# Side-chain swaps in a nanobody against Pasteurella pyruvate kinase

The site on Pasteurella pyruvate kinase posed a mixed chemical problem: a largely nonpolar helix carrying a glutamate, with a charged loop and a short strand nearby. A binder had to cover the greasy surface without leaving polar groups buried and unpaired. All structures and binding effects described here were computed, and only experiments could confirm them.

Target sequence (possibly a single domain): MKKFDLEKALAGEPILTRDHQKGYVKFTIEENSKIKKLVGIVHNGCLTEVEEWLPSGDVLSDDITPNDIIGMWEEPPPTVTLTLPCPLKELEEGQKFWRITMNSDPLGIAWAKVDVGMSVFDKENVYHLALLEAGLAFKSEEDAQAWFDAMRDARR

Starting nanobody (VHH): QVQLVESGGGVVQAGGSLRLSCAASGSTSSIVLMAWYRQAPGNVRRLVAAIGIGLGTINYEDSVRGRFTISRDNAENTVSLQMNSLKPEDTAIYYCNVVLFEDLLTGEGGSWGQGTQVTVSS

Folding the sequences together gives this model.
């Protein structure tokens, strides 16, 4: 979180409120060549609110408010939203399940193979248990393939 | 990389109890599952109990169900095995094991401790 910098805020850089909302200081109110107030906006979800701050970034001199400026806004990393079939949350001994694995070539001569395959659940096999725990066990080949395809393609 | 240190083994009379502990250190954020195995003389190493990190699934070998309890402390990356109502058949070297997420991708690996001896006298 970048510290509040009034000069940068007045230059148009966005600020961060205590409620973790984005805002902008638009102009100042001055008296006798002194900044008395900052005036701007805060984006609270779907709504844009007009706000006033003291030059410190506080809304009130003696109280904490949700719209207090606590720093400069930093754009979060871009994200994607995926809709995928849920992995299995339980397996019984002898139940078929599908999984994603990547096999390495110990000699390093060939590309590692990523594969969607079927296994029969063995409760004494810790790799089967670990696949279930990691969300990498699926009820069908189609579900496993959907997850593999999504991970391969998610940067698009 | 993960290093494992087991403790708590020893000699105990049949019907007694022991508590094994295994502390994981190093790159522990990728641990998906922690487990205890045992190996009796002349036998292969077999799973005793396992506990998952994500869903928290717990599994026991049938012969220890109801007598042994596996548990973990997330803050300390420690897995414990409370062993009650011990029998001479429980005599074995007990090994701590962890499975990392990257082990699932390669289909190989896992980290093992050095083992701790449990001896149950009749």
């Amino acid at each position: 979180m970048k510290k509040f910098d009034l000069e940068k805020a007045l230059a148009g850089e966005p600020i961060l409120t205590r409620d973790h909302q984005k805002g902008y200081v638009k102009f100042t109110i001055e008296e006798n060549s002194k900044i008395k107030k900052l005036v701007g906006i805060v984006h609270n979800g779907c709504l844009t609110e007009v706000e006033e701050w003291l030059p410190s970034g506080d809304v009130l001199s003696d109280d904490i408010t949700p719209n207090d400026i606590i720093g400069m806004w930093e754009e979060p990393p871009p994200t994607v939203t995926l809709t995928l079939p849920c992995p299995l949350k339980e397996l019984e001994e002898g139940q078929k399940f599908w999984r994603i694995t990547m096999n390495s070539d110990p000699l390093g001569i060939a590309w590692a193979k990523v594969d969607v395959g079927m296994s029969v659940f063995d409760k004494e096999n810790v790799y089967h248990l670990a696949l279930l725990e990691a969300g990498l066990a699926f009820k069908s080949e189609e579900d496993a393939q959907a997850w593999f395809d999504a991970m391969r393609d998610a940067r698009r | 990389q993960v290093q494992l240190v087991e403790s708590g083994g020893g000699v105990v009379q049949a019907g007694g109890s022991l508590r094994l502990s295994c502390a994981a250190s190093g790159s522990t954020s990728s641990i998906v599952l922690m487990a205890w195995y045992r190996q009796a003389p002349g036998n292969v190493r077999r799973l005793v109990a396992a506990i998952g990190i994500g869903l928290g699934t717990i599994n026991y070998e049938d012969s220890v169900r109801g007598r042994f309890t596996i548990s973990r402390d997330n803050a300390e990356n420690t897995v414990s095995l409370q062993m009650n109502s011990l029998k001479p058949e429980d005599t074995a070297i007990y090994y701590c094991n962890v499975v990392l997420f990257e082990d699932l991708l390669t289909g190989e690996g896992g980290s093992w401790g050095q083992g701790t001896q449990v001896t149950v006298s009749s």

Numbering runs sequentially along each chain rather than following an antibody scheme. In the starting model, the nanobody's V32 and L33 (CDR1) and V99 (CDR3) rested on the target helix, V126 to A134. The CDR2 backbone hydrogen-bonded to target E133, and framework D62 formed a salt bridge with target K123.

Every swap was in the nanobody. Each variant was built on and compared with the reference, the best design up to that point, which was initially the starting sequence.

## T57->L and L105->F

This pair was favored by the calculation and became the reference. In CDR2, L57 gave up threonine's side-chain hydrogen bond to target E133, kept the backbone bond and packed against target L132. In CDR3, L105 had only grazed the target, whereas F105 lay against target I100 and L136 and formed a main-chain hydrogen bond with M102. Better nonpolar coverage probably helped, though neither swap was tested alone.

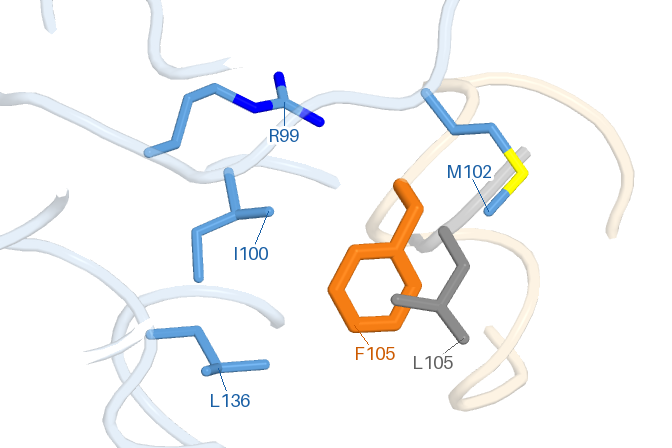
L105->F near target R99, I100, M102 and L136, with the old side chain gray, the new one orange and target residues blue. The close-ups each come from a single predicted structure, whose polar contacts are dashed; only those that persist from model to model count as bonds in the text.

## G52->K

Lysine at this CDR2 position ranked far worse, and the reference stood. G52 had made only slight contact with target E133, and the variant could not be placed reliably on the target. Although lysine can pair with glutamate, there was probably no room for its long side chain.

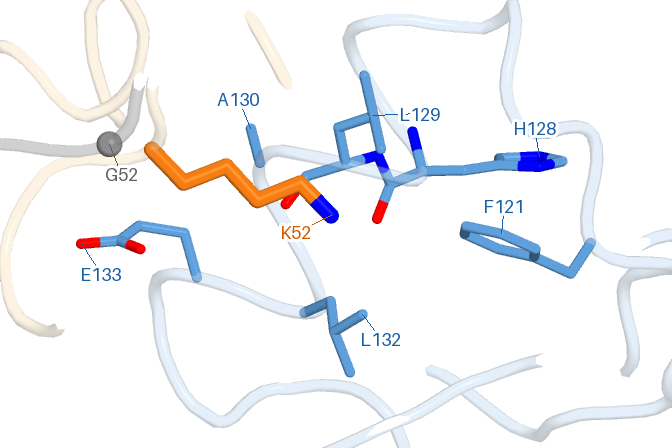
G52->K overlaid on the reference pose, near target L129, A130, L132 and E133.

## L55->N

Predicted affinity was higher with N55, which was carried forward. L55 in CDR2 had contributed only a backbone hydrogen bond to target E133. Asparagine kept it and added a bond to the E133 main chain, apparently putting a polar group where leucine had little to pack against. Nanobody L57 also gained contact with E133, while L33 and Y37 lost theirs with target V126.

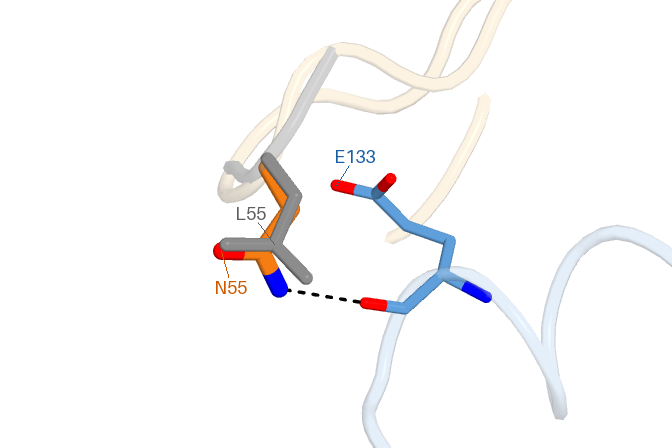
L55->N beside target E133.

## L33->R

The calculation strongly disfavored this CDR1 swap, so L33 stayed. Leucine had covered target L129 and A130, but with arginine no dependable binding pose emerged. A long, charged side chain was presumably a poor match for that close, nonpolar contact.

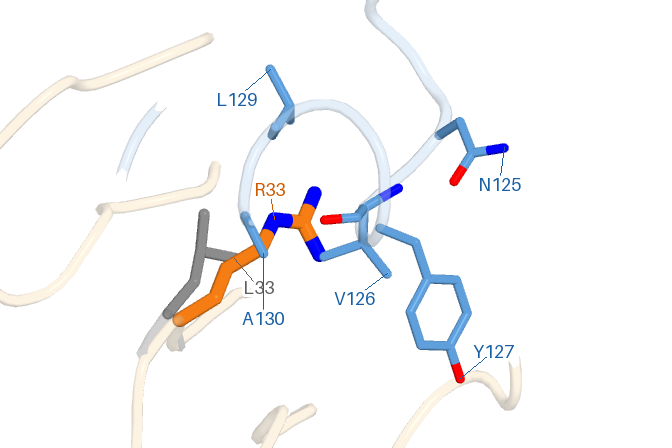
L33->R overlaid on the reference pose, near target V126, L129 and A130.

## G56->P and F105->W

Together these swaps came out far behind in the prediction and were dropped. W105 kept the contacts of F105 and added packing against target M102. P56, however, lost glycine's backbone hydrogen bond to target E133, and neighboring N55 and L57 each lost a contact with that residue. Proline has no backbone NH to donate, making it the likelier cause, although tryptophan's effect was not isolated.

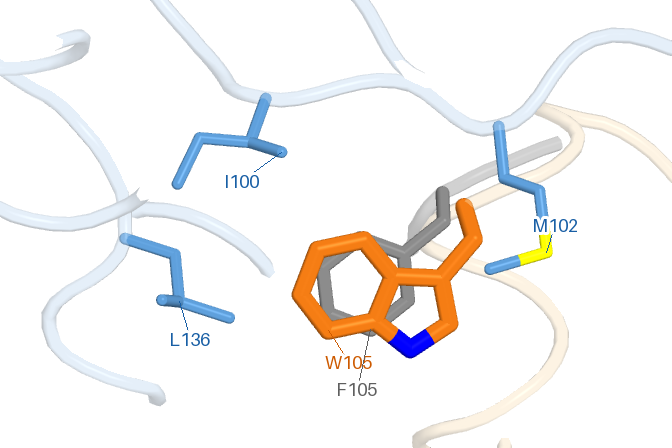
F105->W against target I100, M102 and L136.

## V32->L, V99->R and F105->M

This variant ranked far worse and was set aside. V32 had touched target A130 and E133, V99 had covered V126, Y127 and A130, and F105 had engaged the strand. Afterward, the complex could not be modelled with confidence. Arginine on the nonpolar helix face was a plausible cause, but the three effects could not be separated.

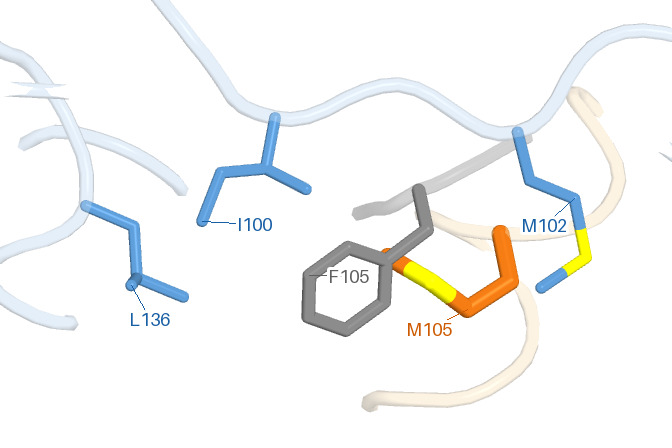
F105->M overlaid on the reference pose, near target I100, M102 and L136.

## G56->L and L104->I

Predicted affinity fell sharply, and neither swap was kept. L56 lost the backbone bond to target E133 and made no stable contact in its place. In CDR3, I104 still packed on target A130 and L131 but lost its backbone bond to R99. Both variants that replaced G56 had now lost its E133 bond, suggesting that the loop's shape depended on glycine, though each carried a second swap.

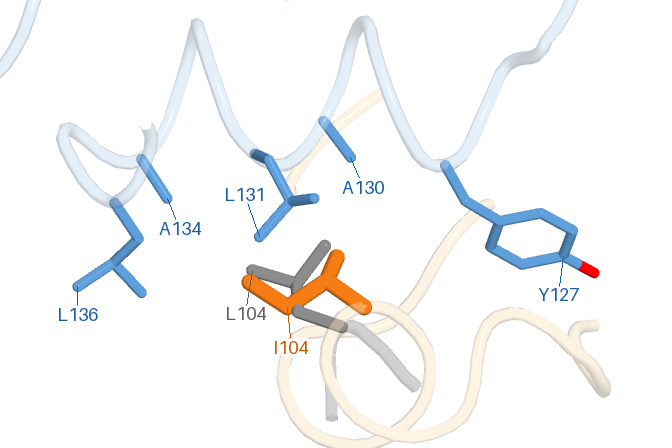
L104->I near target A130, L131 and L136.

## D103->N

The calculation was essentially indifferent to this CDR3 swap, and the reference remained in place. Aspartate and asparagine both packed against target Y127, so the negative charge seemed unimportant to that contact.

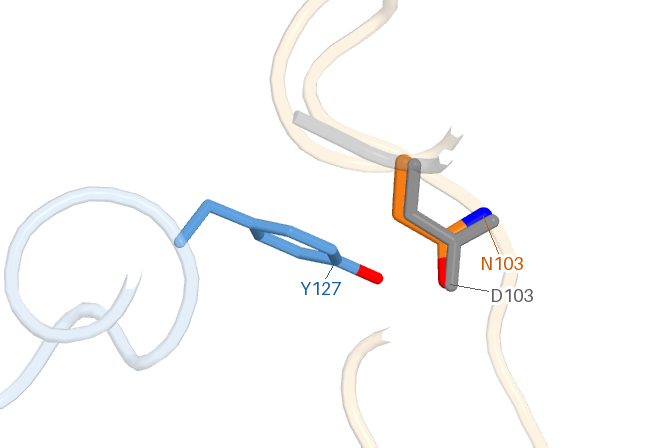
D103->N beside target Y127.

## L33->F

Phenylalanine was expected to hurt badly and was not adopted. The packing of L33 on target L129 and A130 gave way to a model with no reliable pose. Nonpolar character was evidently not enough, and the rigid ring was probably too bulky for this space.

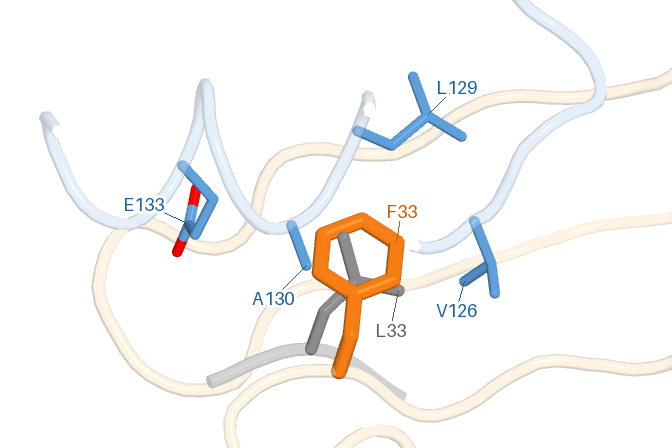
L33->F overlaid on the reference pose, near target V126, L129, A130 and E133.

## L33->M and V99->M

The double methionine variant ranked worse, leaving the reference unchanged. M33 kept leucine's contacts and also reached target V126 and E133, while M99 touched the same residues as valine. Nanobody Y37 gained contacts with V126, but CDR3 rearranged: L104 moved its backbone bond from target R99 to Y127, and D103 and G109 lost their Y127 contacts. The flexible methionines apparently fitted, but may have displaced the loop.

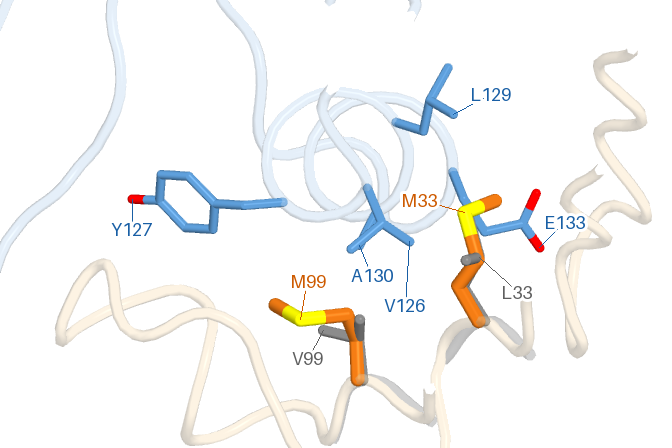
L33->M and V99->M against target V126, Y127, L129, A130 and E133.

## L33->F and G107->I

This combination was strongly disfavored by the calculation and was discarded. G107 in CDR3 had only skimmed target R99 and Y127, and the variant yielded no trustworthy pose. Because L33->F had done the same alone, the result said little about isoleucine at 107.

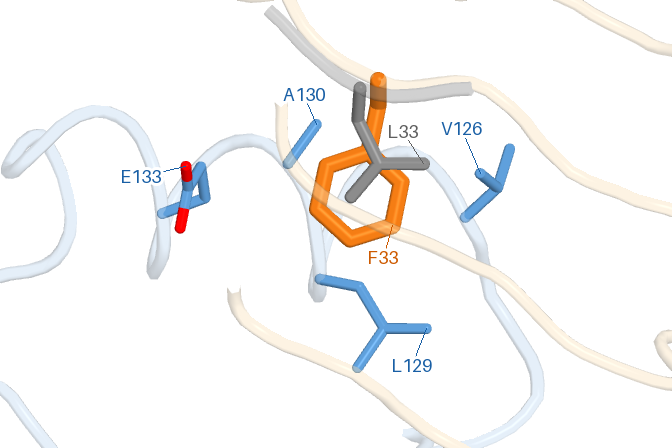
L33->F overlaid on the reference pose, beside target V126, L129, A130 and E133.

## L100->F, D103->N and G107->Q

These three CDR3 swaps came out ahead in the prediction and formed the new reference. Q107 packed against target R99 and Y127, which glycine had scarcely reached. N103 stayed on Y127, and neither leucine nor phenylalanine at nanobody position 100 made lasting target contact. L104 lost its backbone bond to target R99, so that bond appeared dispensable. With D103->N neutral alone, glutamine's added packing was the most visible explanation, but an indirect effect of F100 remained possible.

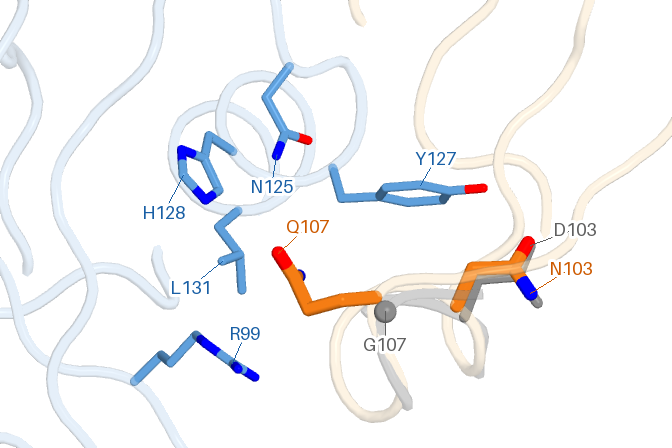
G107->Q and D103->N near target R99, Y127 and L131.

## G109->Y

Tyrosine at this CDR3 position lowered predicted affinity, so glycine was retained. The backbone bond to target Y127 persisted and nanobody E108 added another, while the new ring made no packing contact. The contacts did not explain the decline.

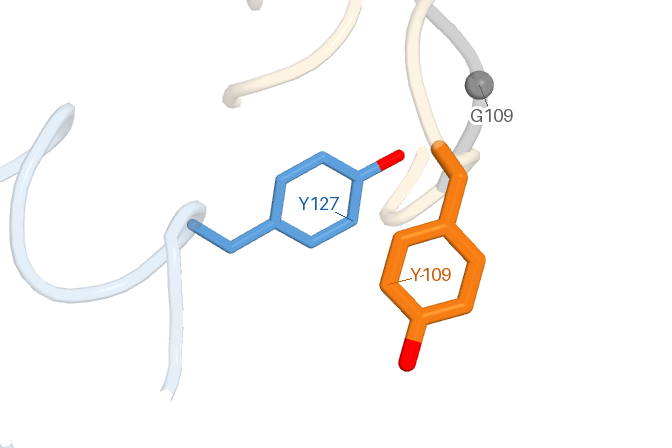
G109->Y beside target Y127.

## G52->N and L57->V

This CDR2 pair ranked far worse and was not carried forward. L57 had covered target L129, L132 and E133, but the variant had no well-defined pose. The outcome echoed G52->K, consistent with little room at position 52, although the shorter valine could also have contributed.

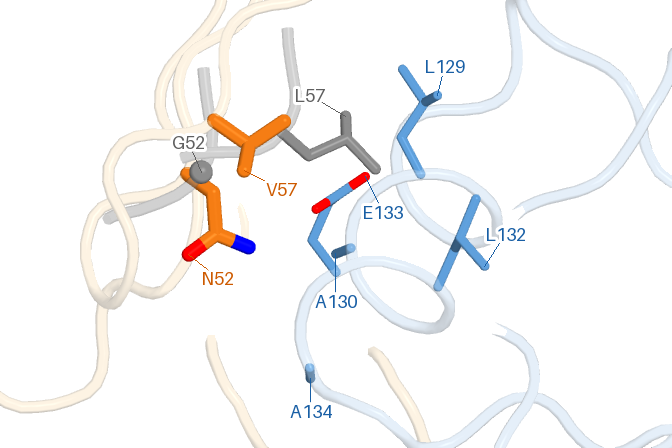
L57->V and G52->N overlaid on the reference pose, near target L129, L132 and E133.

## I53->F and G109->S

These swaps were expected to hurt, and the reference held. F53 in CDR2 kept its backbone bond to target E133, S109 kept its bond to Y127, and nanobody Y37 gained contact with target V126. Nothing in these contacts accounted for the loss. Both replacements of G109 had fared worse, hinting at a need for glycine's flexibility, though F53 might have been responsible here.

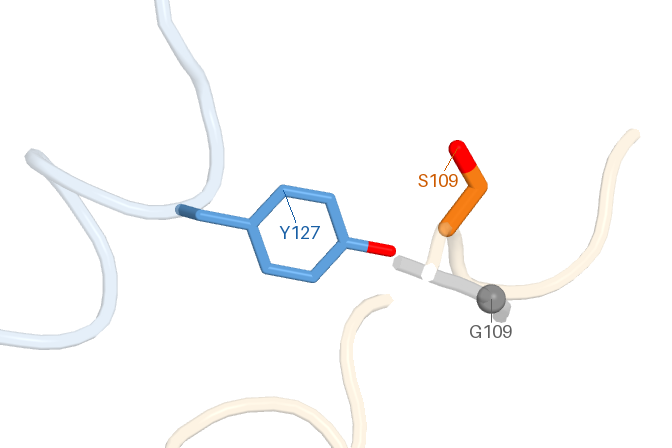
G109->S beside target Y127.

## The resulting design

The best design carried T57->L, L105->F, L55->N, L100->F, D103->N and G107->Q. It ranked far better than the start in the calculation, and its interface was predicted with confidence.

Final sequence: QVQLVESGGGVVQAGGSLRLSCAASGSTSSIVLMAWYRQAPGNVRRLVAAIGIGNGLINYEDSVRGRFTISRDNAENTVSLQMNSLKPEDTAIYYCNVVFFENLFTQEGGSWGQGTQVTVSS

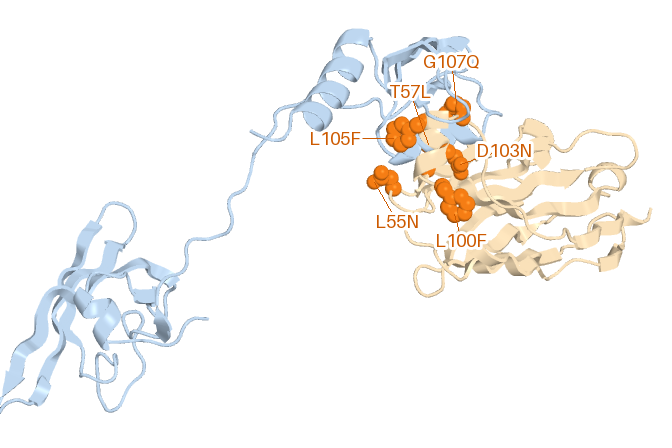
The final complex, with the target pale blue, the nanobody pale orange and side chains that differ from the start shown as orange spheres.

## What the predictions favored at this site

The predictions favored medium-sized aliphatic side chains on the target helix: nanobody V32, L33, V99 and L104 around target A130, and L57 against L129 and L132. Target E133 was held by the CDR2 backbone from positions 53 to 57, with a polar asparagine preferred over leucine at 55.

In CDR3, the best-ranked design placed an aromatic F105 on target I100 and L136 and a glutamine at 107 against R99 and Y127, although neither was tested alone. Position 103 accepted aspartate or asparagine. Framework R46 and D62 formed salt bridges with target E124 and K123, respectively, but were never varied.

The calculations argued against arginine or phenylalanine at nanobody position 33, against lengthening positions 33 and 99 together, and against replacing the glycines at 52, 56 and 109, with the evidence for 56 coming only from combined swaps. Overall, they favored a close nonpolar fit on the helix and added packing at its edge, with the CDR2 hydrogen bonds to target E133 left intact.